A minibinder for a Streptomyces START domain protein

The target is the coenzyme Q-binding protein COQ10 START domain-containing protein from Streptomyces hundungensis.

Target sequence: MARRLSSVELDFAESAPVRLTFTTRLAAAPGPVYRALAEEVADTPLWFPSVAAARPLDGGAGREVSLRGGVFFRETIMARDPGARYAYRIDETNAPCVKALLEDWRLRPASSGTAVRWTMAGEGPALFRLAMRAAGPGIGHSFKGAMRKLDRHLAGTRTP

Starting binder, 87 residues: DDDALKLFFFALFGLDFDDELARALAAALDEDGIEFDVELVDPDSPTYRFSARDLDDPDDVTYVYLYTDGGALYVYDEDDRFEFDRD

Folding the sequences together gives this model.
Amino acid sequence: MARRLSSVELDFAESAPVRLTFTTRLAAAPGPVYRALAEEVADTPLWFPSVAAARPLDGGAGREVSLRGGVFFRETIMARDPGARYAYRIDETNAPCVKALLEDWRLRPASSGTAVRWTMAGEGPALFRLAMRAAGPGIGHSFKGAMRKLDRHLAGTRTP
Amino acid sequence: DDDALKLFFFALFGLDFDDELARALAAALDEDGIEFDVELVDPDSPTYRFSARDLDDPDDVTYVYLYTDGGALYVYDEDDRFEFDRD
């Protein structure tokens, strides 16, 4: 059954009791990276292996995302700054224990391409905090793999 | 017990429980001051109970129960129950 989470604000990305931050660089420029994240939401499973399905809601003001393991998220988009920031709060999920969750993507131009920072910020009881921290290296590995796949995807689709 | 952890991390994060995740769990336990346990509480189900205690707040104990039935995974805590259909 879906459960409603606490309605946190963007500053939760910095203040959350548990935070995971991952960084990498892509060859693709920030504009195409941003559009893949924020506008081409339904294509997310093509490059993010842990995502089974994704779709925009309410004209892009929300998202619904399903993971391979059966967890789903219904989300409100909190920041849509083209080429720079895409952030969303999870409003509903079937994940156990979690009380609040927010993801924050930050993009910056690099000397060639894009520096990407992805933050997962969460609140929950001890089991949730333990599980989230334990999953950090696995999530980080998946993130880096997903970003490499995204970069290849963008290189392949940019010039029809 | 590996099967329970495998089901738990796969259901929650879409991650396969392997040696890397096991080492990350051990490291997180060492760093975070959380006492963690997995107990078989009903062998007939079977049903496993995951528990975590925050040593800085010893009244903050989390219990999550996990069992399988008919190819579905059931996960529940004090407040909510969840069903994850792997098929």
């Amino acid at each position: 059954m879906a459960r409603r989470l606490s309605s946190v604000e963007l500053d939760f990305a910095e203040s959350a009791p548990v935070r995971l931050t991952f960084t990498t660089r892509l060859a693709a420029a920030p504009g195409p990276v941003y559009r893949a994240l924020a506008e081409e939401v339904a294509d997310t499973p093509l490059w993010f292996p842990s995502v089974a399905a994704a779709r925009p809601l309410d004209g892009g003001a929300g998202r619904e995302v399903s993971l391979r393991g059966g967890v789903f998220f219904r989300e409100t988009i909190m920041a849509r700054d083209p080429g720079a920031r895409y952030a969303y709060r999870i409003d509903e999920t079937n994940a156990p224990c979690v009380k609040a969750l927010l993801e924050d993507w930050r993009l910056r131009p690099a000397s060639s391409g894009t520096a990407v920072r992805w933050t997962m910020a969460g609140e929950g009881p001890a089991l949730f905090r333990l599980a989230m921290r334990a999953a950090g290296p696995g999530i980080g590995h998946s993130f880096k793999g997903a970003m490499r796949k995204l970069d290849r995807h963008l290189a392949g689709t940019r010039t029809p | 017990d590996d099967d329970a952890l495998k089901l738990f991390f796969f259901a929650l994060f879409g991650l396969d429980f392997d040696d890397e995740l096991a080492r990350a769990l051990a490291a997180a336990l060492d760093e975070d001051g959380i006492e963690f346990d997995v107990e078989l509480v009903d062998p007939d189900s079977p049903t496993y109970r995951f528990s975590a205690r925050d040593l800085d707040d010893p009244d903050d104990v989390t219990y999550v129960y996990l069992y399988t039935d008919g190819g579905a995974l059931y996960v529940y805590d004090e407040d909510d129950r969840f069903e994850f259909d792997r098929d």

All structures and the effects of all mutations are inferred from computational prediction, not measured.

The binder with Asp32Leu and Arg81Met is predicted to outbind the starting design. In the binder's second helix, Asp32 forms a salt bridge with target Arg133, whereas leucine lies against both Arg129 and Arg133, probably using the greasy stems of their side chains. Position 81 only grazes target Met1 before and after. Neither mutation can claim the gain alone, and both enter the template, the best design so far, on which each trial builds.

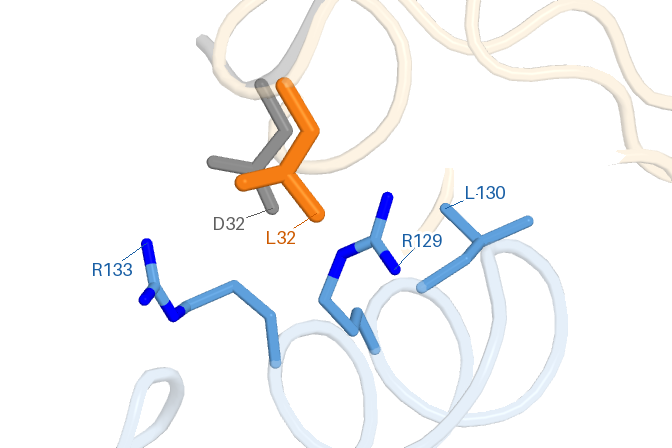
Asp32Leu beside target Arg129, Leu130 and Arg133, with the old side chain gray, the new one orange and target residues blue. Only one of the repeated predictions is pictured each time, with dashes for its possible hydrogen bonds; some don't hold up in repeat predictions, and the text doesn't count them.

After Val64Ile, Phe82Leu and Phe84Leu, the modelled binder holds the target far more loosely than the template does. Ile64 adds contacts with target Pro96 and Cys97, but position 82, in the fifth strand, loses target Met1, Arg3 and Pro96, keeping only Asn94. Loop position 84 slips from target Val71 and Asn94 toward Gly69. Leucine may cover this surface less well than a flat ring, although the larger residue at 64 could also be responsible. The template stays.

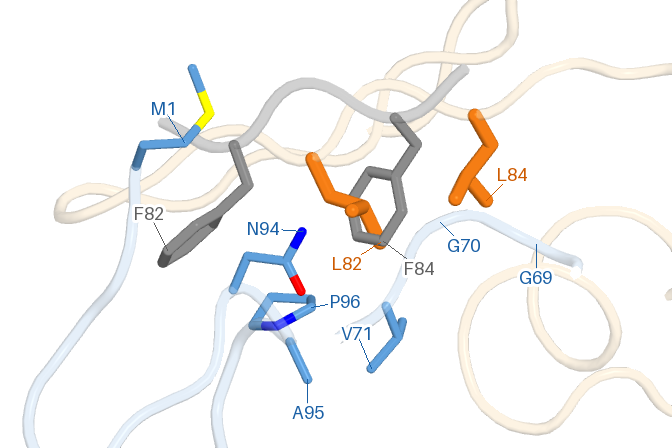
Phe82Leu and Phe84Leu near target Gly69 to Val71 and Asn94 to Pro96.

Swapping in Thr62Ser is expected to make a stronger binder. In the binder's third strand, threonine touches target Cys97, Pro125 and Leu127 and hydrogen bonds to the backbone of Ala126 and Leu127. Serine keeps only the Pro125 contact and the bond to Leu127, while the binder's Val64 reaches target Pro96. Removing a methyl group may let the strand settle more comfortably, though the contacts alone do not explain the gain. Ser62 is retained.

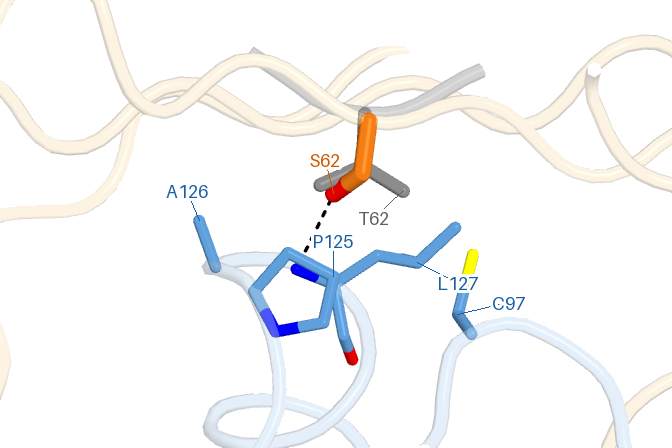
Thr62Ser with target Cys97, Pro125, Ala126 and Leu127.

In the presence of Asp80Ser, predicted binding appears enhanced. This fifth-strand position gives up a salt bridge with target Arg3 to rest against Asn94 and hydrogen bond to the backbone of Ala95. The binder's neighboring Met81 gains a backbone hydrogen bond with target Met1. A small, uncharged side chain plausibly fits closer to this target loop than a carboxylate, which is costly to strip of water. Ser80 joins the template.

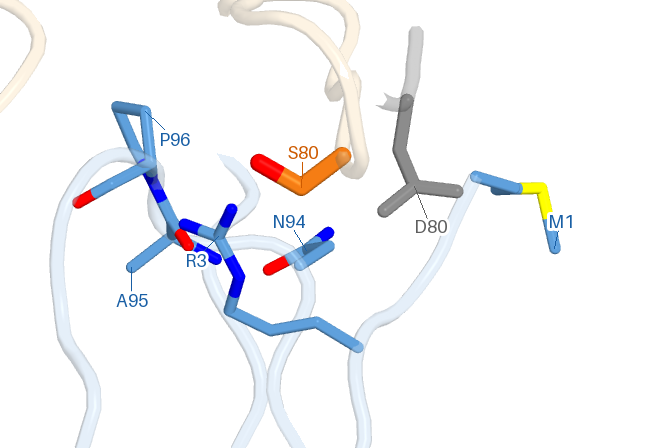
Asp80Ser among target Met1, Arg3, Asn94, Ala95 and Pro96.

The binder with Leu29Ala is predicted to match the template. Leucine in the second helix leans on target Leu130, which alanine scarcely reaches. That contact seems dispensable, perhaps because several other binder side chains surround Leu130. With no clear gain, Leu29 stays.

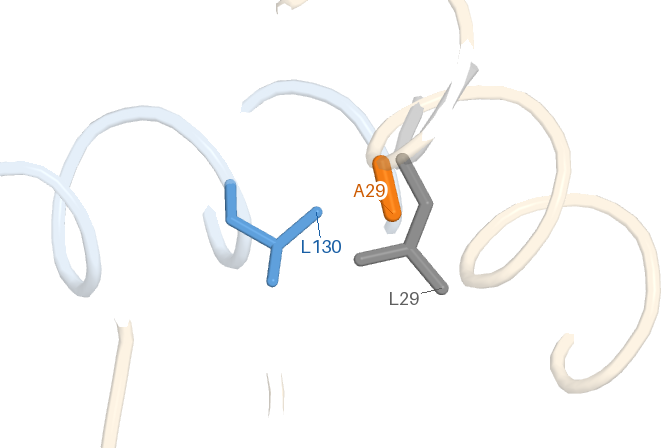
Leu29Ala opposite target Leu130.

After Leu12Trp and Arg53Tyr, the computed hold on the target is much looser. In the first helix, Leu12 meets target Pro96, and tryptophan extends to Cys97 as well. Position 53 only brushes target Ala126 in either form. Meanwhile, the binder's Asp77 loses its salt bridge with target Arg3, and Ser80 loses target Asn94 and Ala95. The bulky indole may push this loop away from the binder's strands, but its effect cannot be separated from the tyrosine's. Both mutations are dropped.

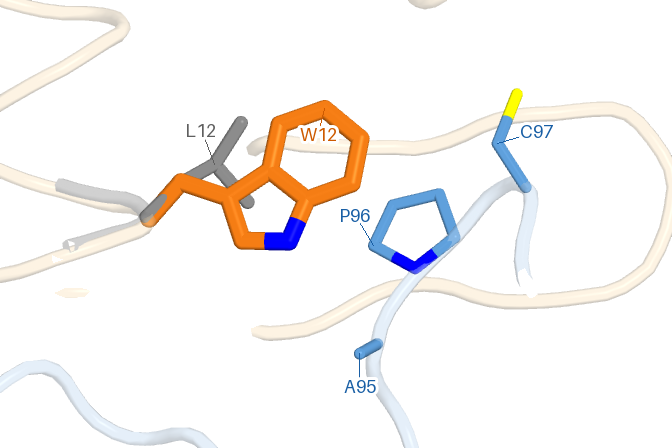
Leu12Trp next to target Ala95, Pro96 and Cys97.

Swapping in Glu20Ile and Leu32Phe leaves a far weaker binder in the prediction. Both sit in the second helix. Glu20 hydrogen bonds to target His141, which isoleucine cannot do, and the new residue finds no lasting partner. Phe32 keeps target Arg133 but exchanges Arg129 for Leu130. The binder's Ser80 again loses its grip on target Asn94 and Ala95. Either the missing polar bond or a ring that fits poorly between the arginines could be the cause, and neither mutation is kept.

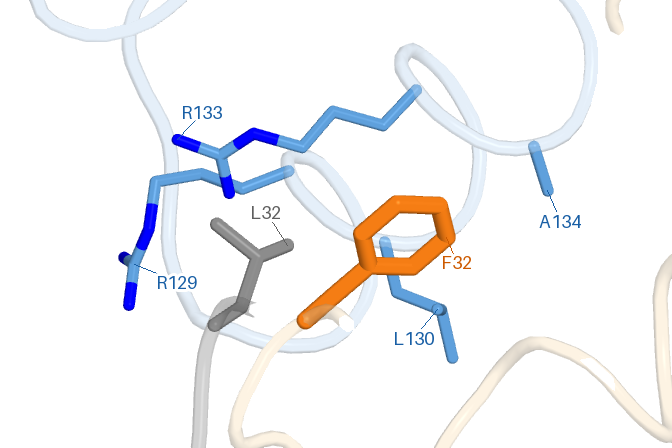
Leu32Phe with target Arg129, Leu130, Arg133 and Ala134.

In the presence of Asp60Asn, modelled binding appears essentially unaffected. From a binder loop, Asp60 touches target Pro125 and Ala126, hydrogen bonds to the Ala126 backbone and pairs with the charge of Arg129. Neutral asparagine maintains none of these. The interactions evidently contribute little on balance, possibly because water competes well for such polar groups. The template keeps Asp60.

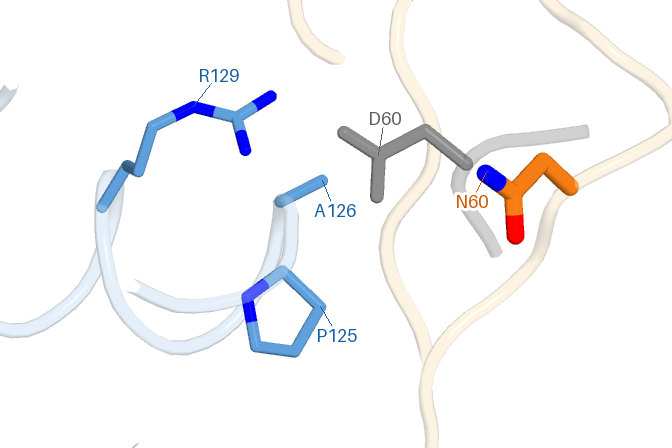
Asp60Asn near target Pro125, Ala126 and Arg129.

The binder with Leu29Met, Leu32His and Asp54Asn is predicted to underperform the template. Met29 preserves the contact with target Leu130. His32 hydrogen bonds to target Arg133 but no longer covers Arg129, and Asn54, in the second strand, forfeits a salt bridge to that same Arg129. The binder's Glu31 also loses its bridge to target Arg133. Since position 29 tolerates even alanine, poorer engagement of the two arginines is the likelier explanation. The template is unchanged.

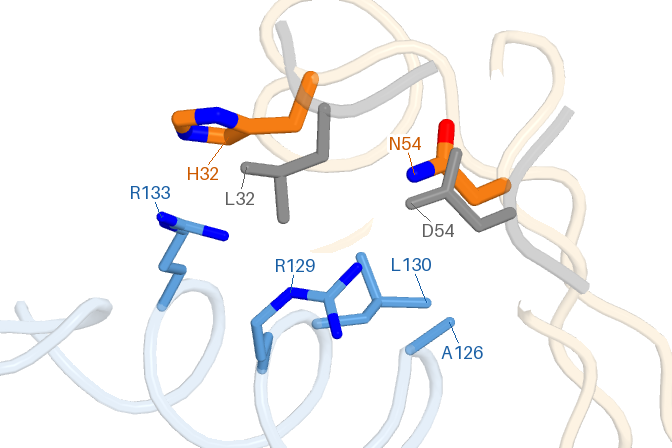
Leu32His and Asp54Asn facing target Ala126, Arg129, Leu130 and Arg133.

After Leu25Glu and Ala28Phe, the binder is expected to hold on far more loosely. In the template's second helix, Leu25 rests on target Leu130 and Ala134, and Ala28 sits against Arg133 and Ala134. The variant has no reliably predicted placement, so its contacts cannot be read. A charge in a nonpolar patch and a large ring where two helices meet are both plausible causes. Both mutations are discarded.

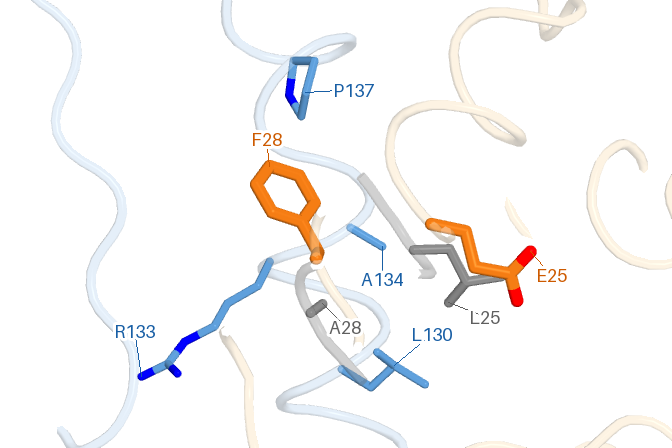
Leu25Glu and Ala28Phe with target Leu130, Arg133, Ala134 and Pro137.

Swapping in Ser80Ala gives an about equally good binder in the model. Alanine lies against target Arg3 and Asn94 but has no hydroxyl to bond with the Ala95 backbone. The earlier gain at this position therefore probably owes more to replacing aspartate with something small and neutral than to that hydrogen bond. Ser80 remains.

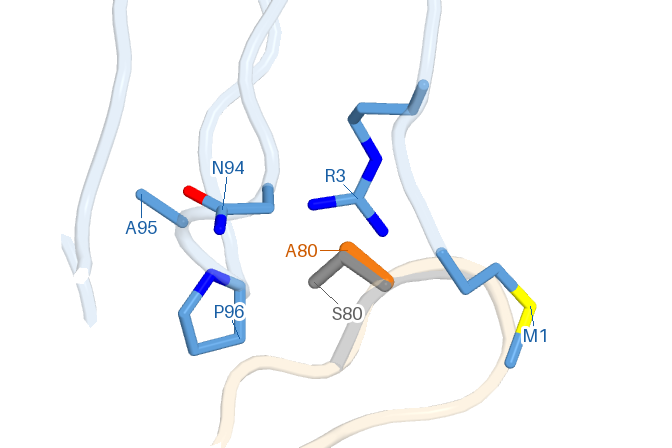
Ser80Ala among target Met1, Arg3, Asn94, Ala95 and Pro96.

In the presence of Phe36Tyr, Ala52Ile and Phe84Pro, predicted binding appears greatly diminished, and the binder docks differently. In the template's first two strands, Phe36 covers target Leu127 and Leu130, and Ala52 meets Ala126 and Leu127. Neither replacement keeps a stable contact, while position 84 moves from target Gly69 to Arg106 and Arg117. An added hydroxyl and a branched side chain may crowd the nonpolar patch, and proline may reshape the binder's tail. None is carried forward.

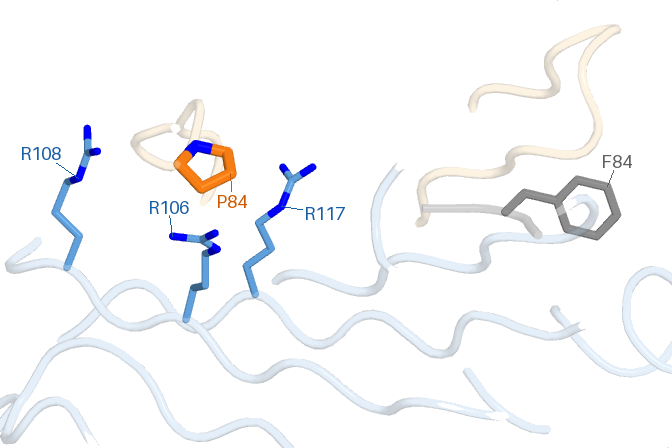
Phe84Pro near target Arg106, Arg108 and Arg117, with the old binder laid onto the new pose.

The binder with Phe10Lys, Phe36Leu and Tyr67Arg is predicted to outbind the template. Position 10 in the first helix and position 67 in the third strand have no persistent target contact before or after. Leu36 keeps target Leu130 and releases Leu127, which the binder's Phe8 now reaches, and the binder's Val75 regains target Pro96. The smaller leucine may allow better packing, or the two new positive charges may act indirectly in this acidic binder. The trial cannot distinguish these, and all three mutations enter the template.

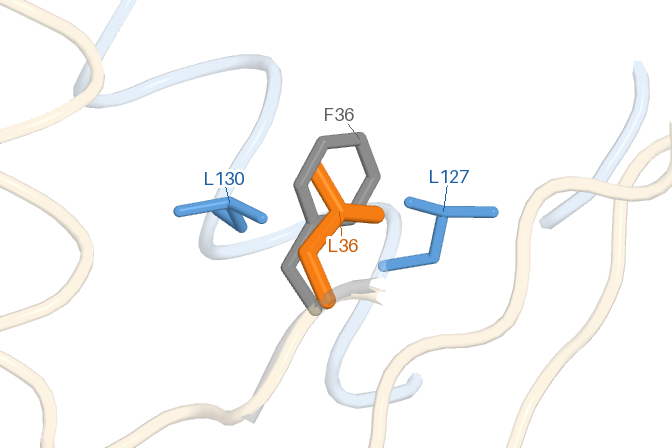
Phe36Leu beside target Leu127 and Leu130.

After Glu20Phe and Asp60Gln, the predicted grip on the target is much looser. Glu20, now only skimming target Pro137 and His141, gives way to a ring that lies on Pro137. Gln60 loses target Pro125, Ala126 and Arg129, and the binder's Phe8, Leu12 and Leu21 each lose a nonpolar contact. Because asparagine at 60 sheds the same interactions harmlessly, suspicion falls on Phe20, though the longer glutamine is not cleared. The template stands.

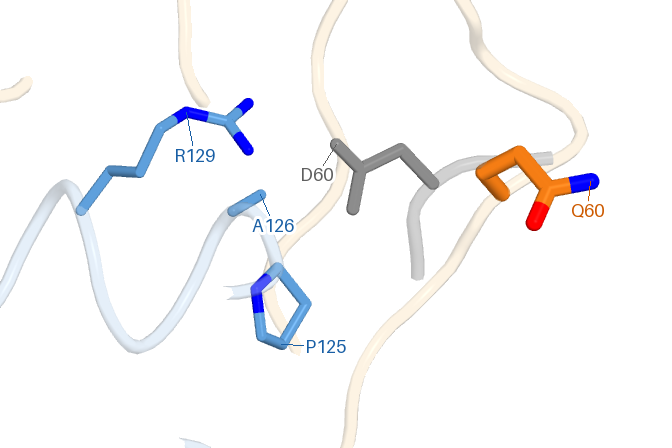
Asp60Gln near target Pro125, Ala126 and Arg129.

Swapping in Ala28Ser is expected to leave binding about as strong. Serine keeps alanine's contacts with target Arg133 and Ala134 and adds a hydrogen bond to the Ala134 backbone. This close junction of helices seems to accept a small hydroxyl, whose new bond may merely repay the cost of leaving water. Ala28 stays.

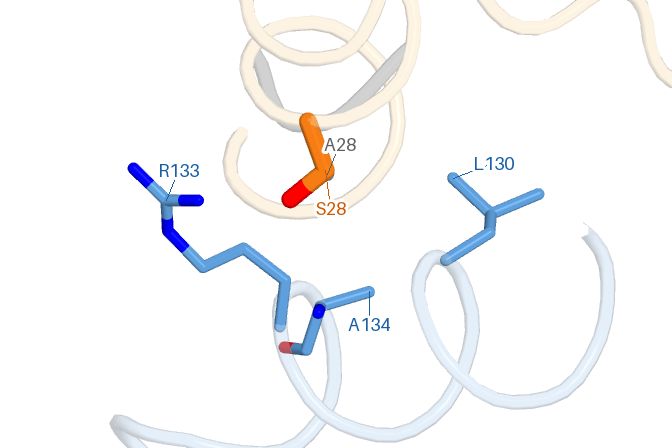
Ala28Ser against target Leu130, Arg133 and Ala134.

The best design overall carries Phe10Lys, Asp32Leu, Phe36Leu, Thr62Ser, Tyr67Arg, Asp80Ser and Arg81Met. It is predicted to bind far better than the starting design, with a confidently modelled interface.

Final binder: DDDALKLFFKALFGLDFDDELARALAAALDELGIELDVELVDPDSPTYRFSARDLDDPDDVSYVYLRTDGGALYVYDEDSMFEFDRD

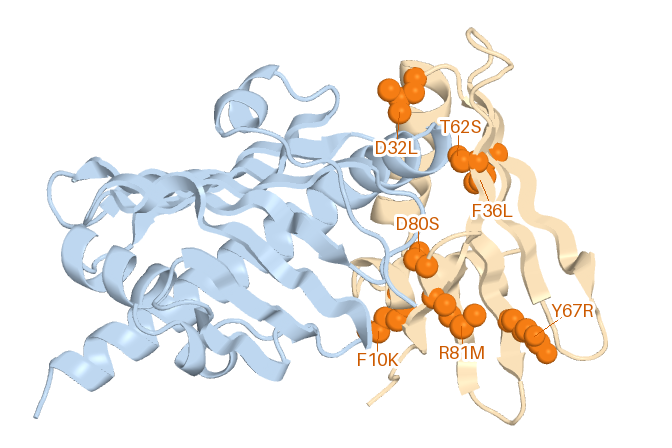
The whole final complex, with the target pale blue, the binder pale orange and side chains that differ from the start as orange spheres.

The predictions favor a binder that covers the target's helical face from Ala126 to Ile139 with closely fitted nonpolar side chains. Binder Phe8, Phe9, Phe13, Leu15, Leu21, Leu25, Ile34 and Leu36 supply this cover, with small residues at 28 and 52, while Leu29 can shrink. At target Arg129 and Arg133, the favored arrangement is leucine at binder position 32, flanked by the acidic Glu31 and Asp54. The charge at binder position 60 appears optional.

Around target Asn94 to Cys97 and the nearby Gly69 to Val71, the predictions favor keeping binder Leu12, Val64, Phe82 and Phe84, with serine over threonine at 62 and serine or alanine over aspartate at 80. They argue against hydrophobic replacements for Glu20, a charge at 25, added bulk at 12, 28, 32 or 52, and removal of the rings at 82 and 84, although each of these warnings rests on mutations made in combination.